# Substitutions in a minibinder against a dinitrogenase iron-molybdenum cofactor biosynthesis protein

A glycine lies in a strand of the target, a bacterial dinitrogenase iron-molybdenum cofactor biosynthesis protein, with no side chain to shield its backbone. Aromatic residues follow it along the strand, and a neighboring helix and nearby loops complete a site that mixes nonpolar and charged groups. A 64-residue minibinder meets this surface mainly through its third helix.

Target sequence: MIAIPLSKEDSTVISDLYGNAPYFALLDLSSGYFNVKENIGCGNGLETAKCVEELGAKSTIFYHMGEGVFNHLNENKVKVYSAAKTYLTIEDIYRNILNKSCKVVTKENCESLLDSGTTSCSCECDKN

Starting binder sequence: SFEAEMKAIYALGDSGAISDEETLRRMKAVLEKYKGPKEPFDRIVYQVAAIKARPVIRKIRAAQ

A model of the two together, with the target as the first chain:
């Protein structure tokens, strides 16, 4: 199941923001069904990461993400995909994941894929 | 294809070129033509289209 950040409950396009995304679509890649859940951690990147984990997501995708958020997700075995571009729809994301067009973020490549958050888990930025 | 037809329908409904009720009618016709969304991708496409039509679905259910 992949958690996709949304700016509105009825949005079908990935949010540019992760930690300030008020909703997540939880898509089951094997069935194609998804539902939308509220981000109870909205406004705080680490609380957002905890929310995603508590919703049962085994993977997630971002356009902007801070290093601290990634570290928390990674340590809790949530696979993190980098969206290649903005305005991706839920069906675009599905297609890109299945054809492996999205990069998986790892400790080895995260510096080039994440926002410049070179310090610890301080996540007060709107981008996360 | 299922994707192409569904996307064309909800684009018309979203722009206001057809009513939400007409949007739902056409989506149902495409479901019948293809015998439902059989693949995970087509289920996503259908759910996205249904979200666009949600206000009409809610009104219809409340009137019953």
């Amino acid at each position: 199941m992949i958690a996709i950040p949304l700016s509105k409950e009825d949005s079908t396009v990935i949010s540019d923001l992760y930690g300030n995304a008020p909703y997540f679509a939880l898509l089951d890649l094997s069935s194609g069904y998804f539902n939308v859940k509220e981000n109870i951690g909205c406004g705080n990147g680490l609380e957002t990461a905890k929310c995603v984990e508590e919703l049962g997501a085994k993977s997630t995708i971002f356009y902007h993400m801070g290093e601290g958020v990634f570290n928390h997700l990674n340590e809790n075995k949530v696979k993190v995909y980098s969206a290649a571009k903005t305005y991706l729809t839920i069906e675009d994301i599905y297609r890109n994941i299945l054809n492996k067009s999205c990069k998986v973020v790892t400790k080895e490549n995260c510096e080039s894929l994440l926002d410049s958050g070179t310090t610890s888990c301080s996540c007060e930025c709107d981008k996360n | 294809s299922f994707e192409a037809e569904m996307k064309a329908i909800y684009a018309l409904g979203d722009s206001g070129a057809i009513s939400d009720e007409e949007t739902l009618r056409r989506m149902k016709a495409v479901l019948e033509k293809y015998k439902g969304p059989k693949e995970p991708f087509d289920r996503i496409v259908y759910q996205v289209a249904a979200i666009k039509a949600r206000p009409v679905i809610r009104k219809i259910r409340a009137a019953q």

All structures here are models, and every effect on binding is a computed estimate that no experiment has checked. Each design is made from the best one so far, the incumbent, and compared with it.

## Design 1: I44Y

Binder I44, in helix 3, nestles among the target's L27, G32, I90, E91 and Y94. With tyrosine in its place, predicted affinity falls. The variant cannot be placed reliably on the target, so its contacts are unknown, but a long, rigid ring may not fit between the strand and the helix. The starting design remains the incumbent.

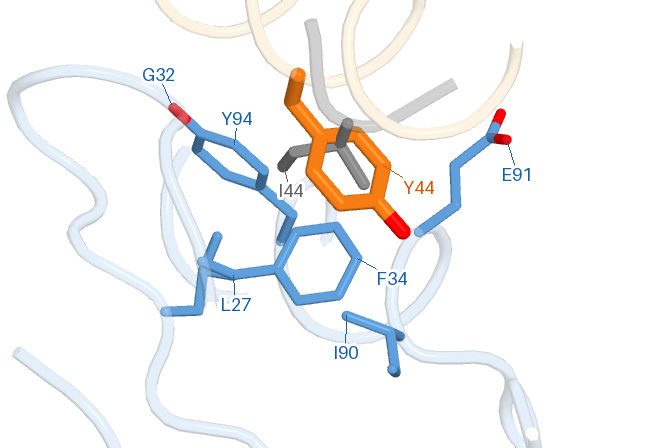
I44Y with target L27, G32, F34, I90, E91 and Y94, showing the old side chain in gray, the new one in orange and target residues in blue. The close-ups each come from a single predicted structure, whose polar contacts are dashed; only those that persist from model to model count as bonds in the text.

## Design 2: E3Y and Q47I

Binder E3, in helix 1, forms a salt bridge with target R95. Binder Q47 hydrogen-bonds to the backbone of target G32 and F34 and rests against Y33 and F34. Together, E3Y and Q47I are predicted to weaken binding greatly, and neither is kept. No trustworthy arrangement emerges. The isoleucine side chain cannot make glutamine's hydrogen bonds, a plausible cause, although removing the salt bridge could also contribute.

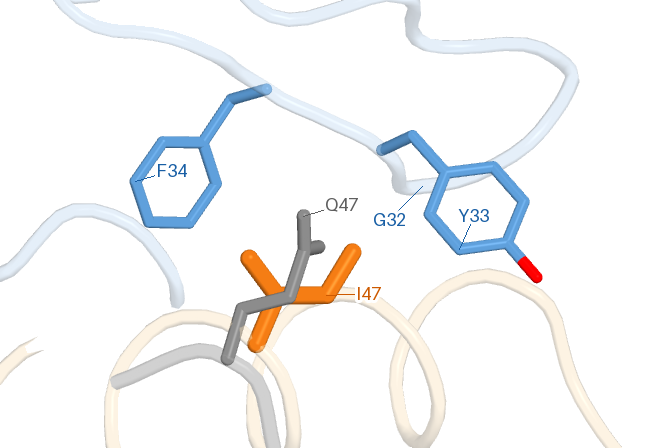
Q47I, laid onto the earlier design's pose, beside target G32, Y33 and F34.

## Design 3: E3Q and G36D

E3Q neutralizes the binder's partner for target R95, while G36D alters a binder loop residue with no lasting target contact. Predicted affinity rises, and this design becomes the incumbent. Neither new residue touches the target consistently, but elsewhere binder R58 gains a salt bridge with target D10. That pairing may account for the gain, which cannot be assigned to either substitution alone.

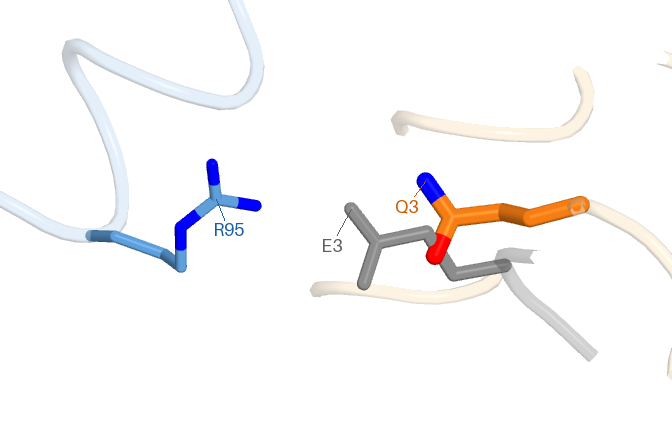
E3Q shown with target R95.

## Design 4: Q47W

Tryptophan replaces binder Q47, the residue bonded to the target backbone at G32 and F34. The design is far inferior by the score and is dropped. Its binding geometry is uncertain. This time the loss belongs to position 47 alone, and it suggests that a large ring cannot stand in for an amide that both donates and accepts hydrogen bonds.

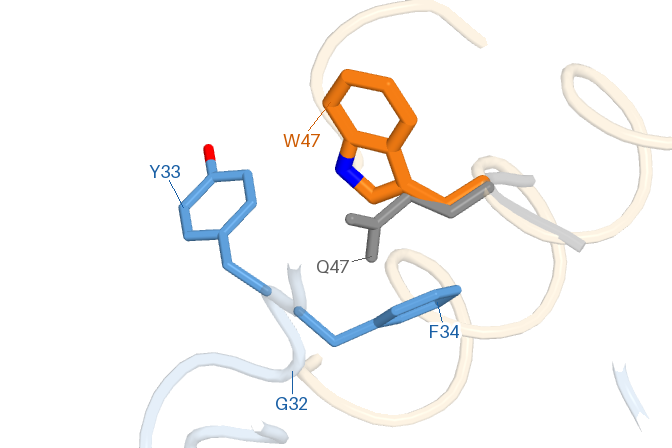
Q47W beside target G32, Y33 and F34.

## Design 5: I44V

Valine trims a carbon from binder I44, which touches target L27, G32, I90, E91 and Y94. Predicted affinity is essentially unchanged, so the incumbent keeps isoleucine. V44 no longer reaches L27 but retains the other partners, which implies that the L27 contact adds little.

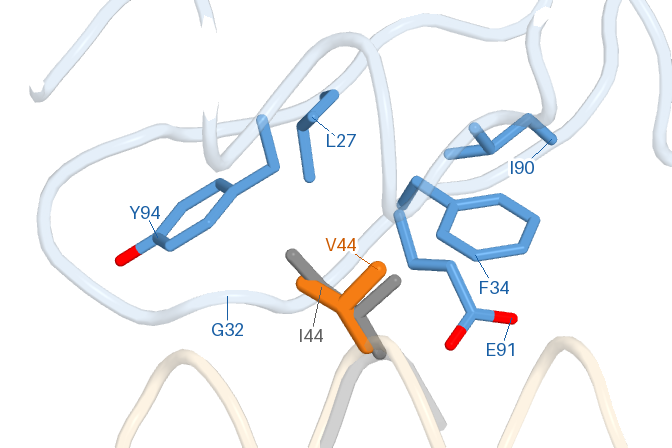
I44V among target L27, G32, F34, I90, E91 and Y94.

## Design 6: V48H

Binder V48, which lies against target T12, F34 and E91, becomes histidine. The predicted effect is negative, and valine stays. H48 hydrogen-bonds to target T12 and E91 and reaches T89, but it leaves F34, and the bridge from binder R58 to target D10 disappears. Polar groups must shed water to pair up, so the new bonds may not repay what is lost.

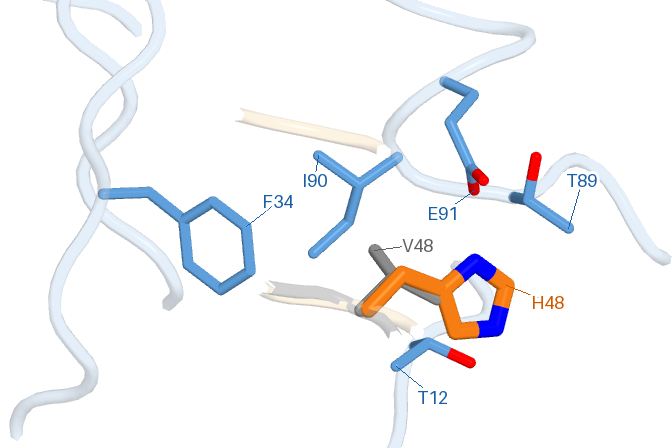
V48H with target T12, F34, T89, I90 and E91.

## Design 7: V45L and K52T

Binder V45 only grazes target E91, and binder K52 just brushes target T12. Changing them to leucine and threonine, respectively, has a roughly neutral predicted effect, and the incumbent stands. L45 now leans on E91, while binder V48 loses that contact and T52 has no regular partner. Packing seems to be redistributed with no net benefit.

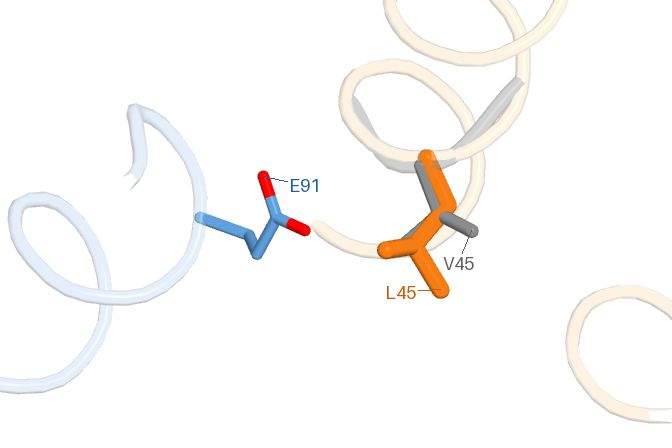
V45L next to target E91.

## Design 8: A50E

Glutamate replaces binder A50, a helix 3 residue that makes no sustained contact with the target. The design is superior by the score and becomes the incumbent. E50 has no such contact either, so the interface does not explain the gain. Favorable charge pairing within the binder, perhaps with R54 a turn away, is one possibility.

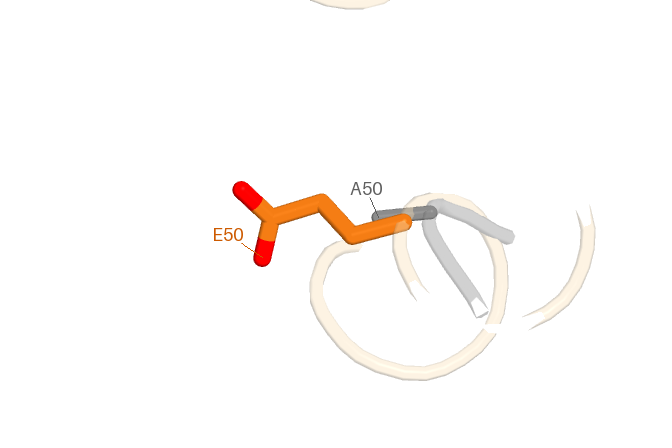
A50E, with no target residue near enough to be drawn.

## Design 9: R58D

R58D reverses the charge of the binder residue that forms a salt bridge with target D10. Predicted affinity falls, and arginine is retained. D58 does not engage the target. The likely reason is the missing bridge, since a short acidic side chain offers neither the reach nor the charge to pair with D10.

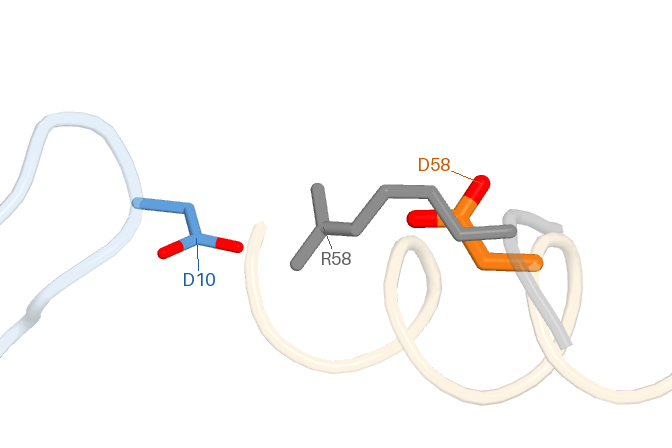
R58D shown with target D10.

## Design 10: F41N and Q47Y

Asparagine replaces binder F41, which covers E91, Y94 and R95 on the target helix, and tyrosine replaces binder Q47, the partner of target G32, Y33 and F34. The predicted effect is strongly negative, and both are discarded. The model finds no dependable placement. Losing the glutamine's backbone bonds could be enough, as Q47W suggests, but asparagine also offers much less nonpolar surface than phenylalanine.

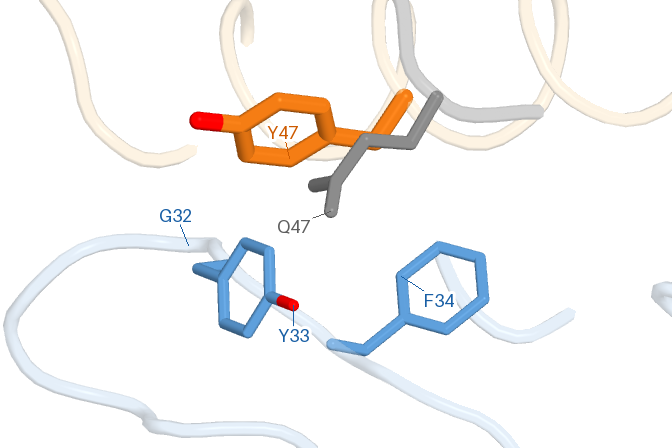
Q47Y beside target G32, Y33 and F34.

## Design 11: Q47D

Aspartate puts a shorter, charged side chain where binder Q47 bonds to the backbone of target G32 and F34. Predicted affinity falls steeply, so glutamine stays. The complex is too uncertain for contacts to be read. Polarity alone appears insufficient: like isoleucine, tryptophan and tyrosine, aspartate lacks an amide that can present a donor and an acceptor to the strand at glutamine's distance.

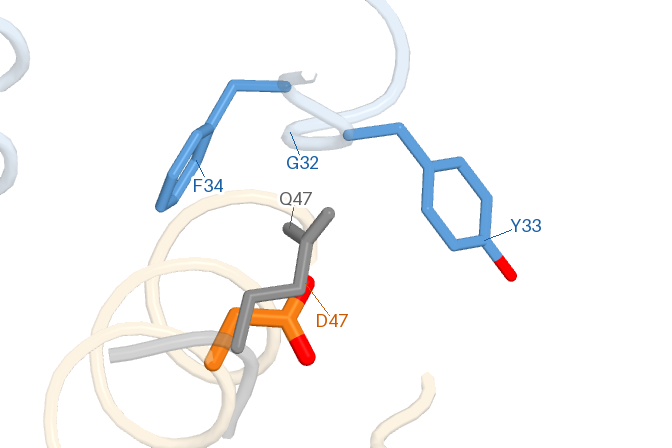
Q47D with target G32, Y33 and F34.

## Design 12: R54N

Binder R54, in helix 3, has no persistent target partner and is changed to asparagine. The substitution is predicted to weaken binding and is not kept. N54 also lacks a partner, so contacts give no explanation. Asparagine's poorer fit to a helix may matter, as may the removal of positive charge near the target's acidic E9 and D10.

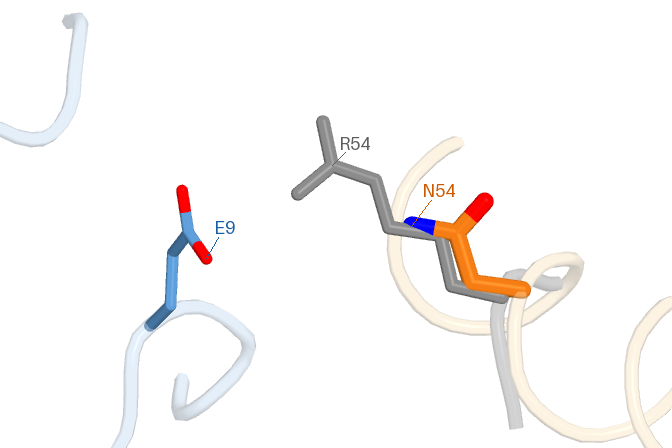
R54N shown with target E9.

## Design 13: I51V and R58F

Binder I51, which touches target D10, T12 and F34, shrinks to valine, and binder R58, bridged to D10, becomes phenylalanine. By the score, the pair is far inferior to the incumbent, which stands. V51 keeps D10 and T12 but falls short of F34, and F58 makes no stable contact. Both the lost packing and the lost salt bridge may contribute, and their shares cannot be separated.

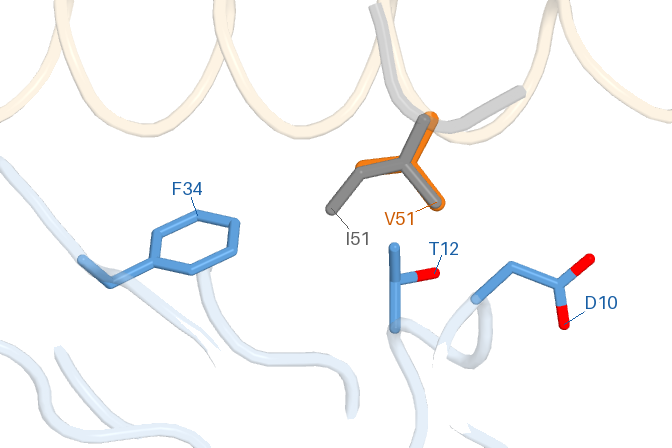
I51V with target D10, T12 and F34.

## Design 14: P55K

Lysine replaces binder P55, a helix 3 residue that only skims target D10. Predicted affinity rises, making this the new incumbent. K55 settles against D10, though without a salt bridge. Closer packing and positive charge near an acidic loop probably help, and removing a proline may also let the helix form more regular backbone hydrogen bonds.

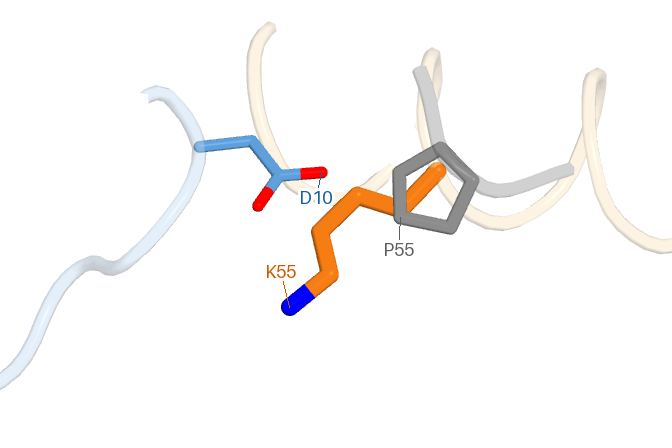
P55K next to target D10.

## Design 15: F41M

Flexible methionine replaces the ring of binder F41, which lies on target E91, Y94 and R95. The design is about level by the score, and phenylalanine stays. M41 holds the same partners, although binder P40 loses touch with target S30. Nonpolar bulk seems to serve here without being aromatic.

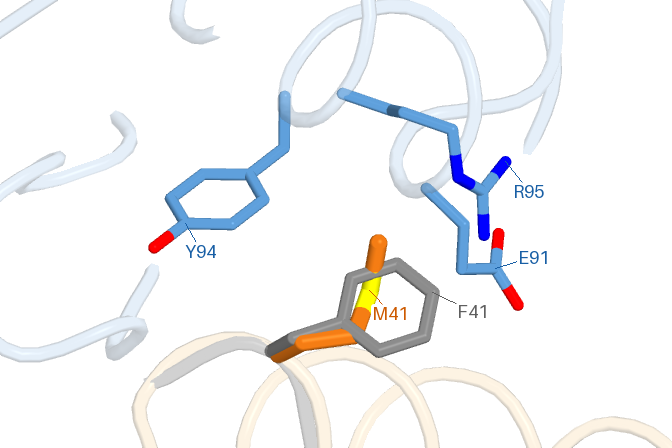
F41M against target E91, Y94 and R95.

## Design 16: F41Y

F41Y adds a hydroxyl to the binder ring that meets target E91, Y94 and R95. The predicted effect is negative, and the incumbent is unchanged. Y41 touches the same residues, so the contacts do not reveal the cause. Since methionine is tolerated, one inference is that a polar tip is costly where nonpolar side chains fit.

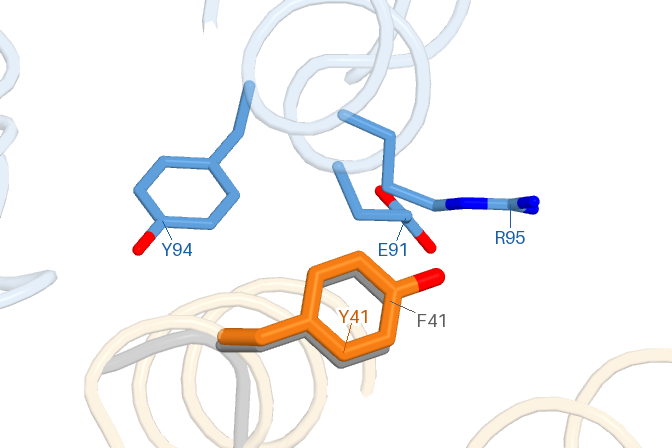
F41Y against target E91, Y94 and R95.

## Design 17: I44L

Leucine moves the branch point of binder I44, the residue seated among target L27, G32, I90, E91 and Y94. Predicted affinity holds about steady, and isoleucine is retained. L44 exchanges target L27 for F34, and its backbone hydrogen-bonds to that of G32. Binder V45 gains contact with target E91, and binder K55 bonds to the backbone of target D10.

In return, binder P40 leaves target Y94, and binder R43 gives up its packing against target G32 and its hydrogen bond to Y33. These shifts appear to cancel. With the valine and tyrosine results, they suggest a pocket that accepts several aliphatic shapes but resists a large polar ring.

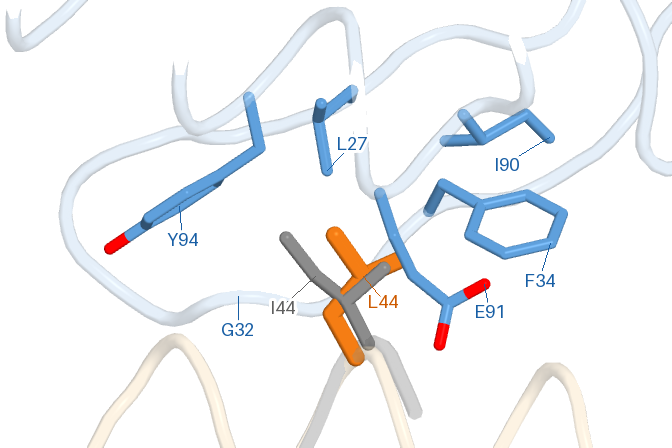
I44L among target L27, G32, F34, I90, E91 and Y94.

## Design 18: V48H

Histidine again replaces binder V48, the neighbor of target T12, F34 and E91, now in an incumbent that also carries A50E and P55K. The substitution is predicted to weaken binding sharply and is rejected. H48 touches T12 and hydrogen-bonds to E91 but misses F34. Binder P40 loses target S30, and binder Q3 loses a hydrogen bond to target R95 that is present in the incumbent. Both histidine designs give up the F34 contact, making that a plausible shared cause.

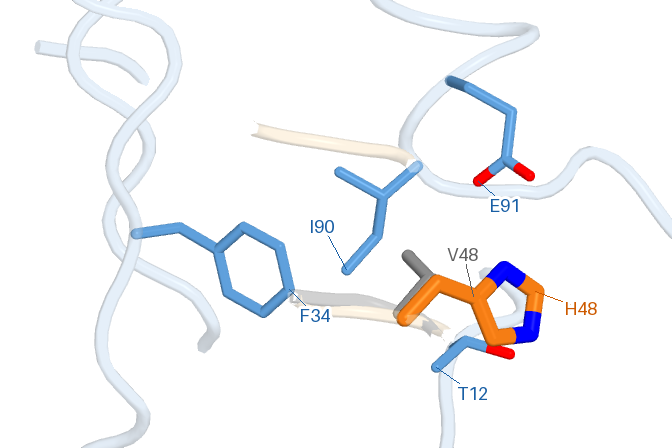
V48H with target T12, F34, I90 and E91.

## The resulting binder

The best design overall is design 14, which carries E3Q, G36D, A50E and P55K. It is far superior to the start by the score, and its interface is modeled with confidence. All the retained substitutions lie outside the central packing positions.

Final binder sequence: SFQAEMKAIYALGDSGAISDEETLRRMKAVLEKYKDPKEPFDRIVYQVAEIKARKVIRKIRAAQ

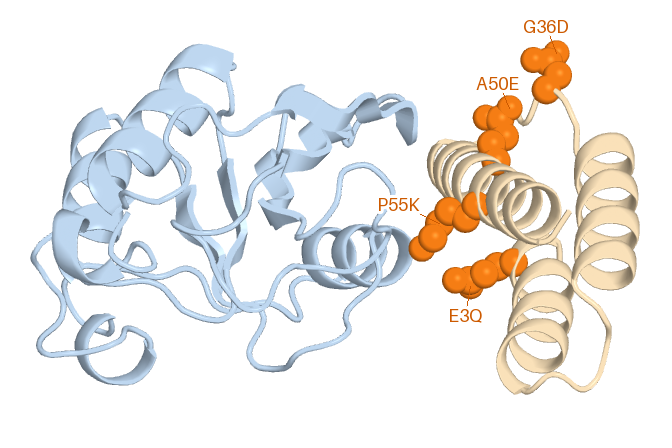
The whole final complex, with the target in pale blue, the binder in pale orange and side chains that differ from the start as orange spheres.

## What this target wants from a binder

The predictions favor a helix that presents glutamine at binder position 47 to the backbone of target G32 and F34. Every design that replaces it suffers a large predicted loss, including the single substitutions to tryptophan and aspartate. Nearby, binder R43 bonds to target Y33 and the backbone of S31, and binder P40 rests on target S30, S31 and Y94, though neither position is tested by substitution.

Around the glutamine, the models prefer nonpolar side chains. Phenylalanine or methionine suits binder position 41 against the target helix, and isoleucine, valine or leucine suits position 44. Tyrosine is disfavored at both. Binder V48 and I51 pack against target T12 and F34. Histidine at 48 is disfavored despite its added hydrogen bonding, while the case for keeping I51 rests only on a paired substitution.

Toward the target's acidic loop at D10, the predictions favor positive residues on the binder: arginine at 58 for the salt bridge, lysine over proline at 55, and arginine over asparagine at 54. Reversing the charge at 58 is best avoided. Glutamate at binder position 50 and the Q3 and D36 pair are also favored, for reasons their own contacts do not settle.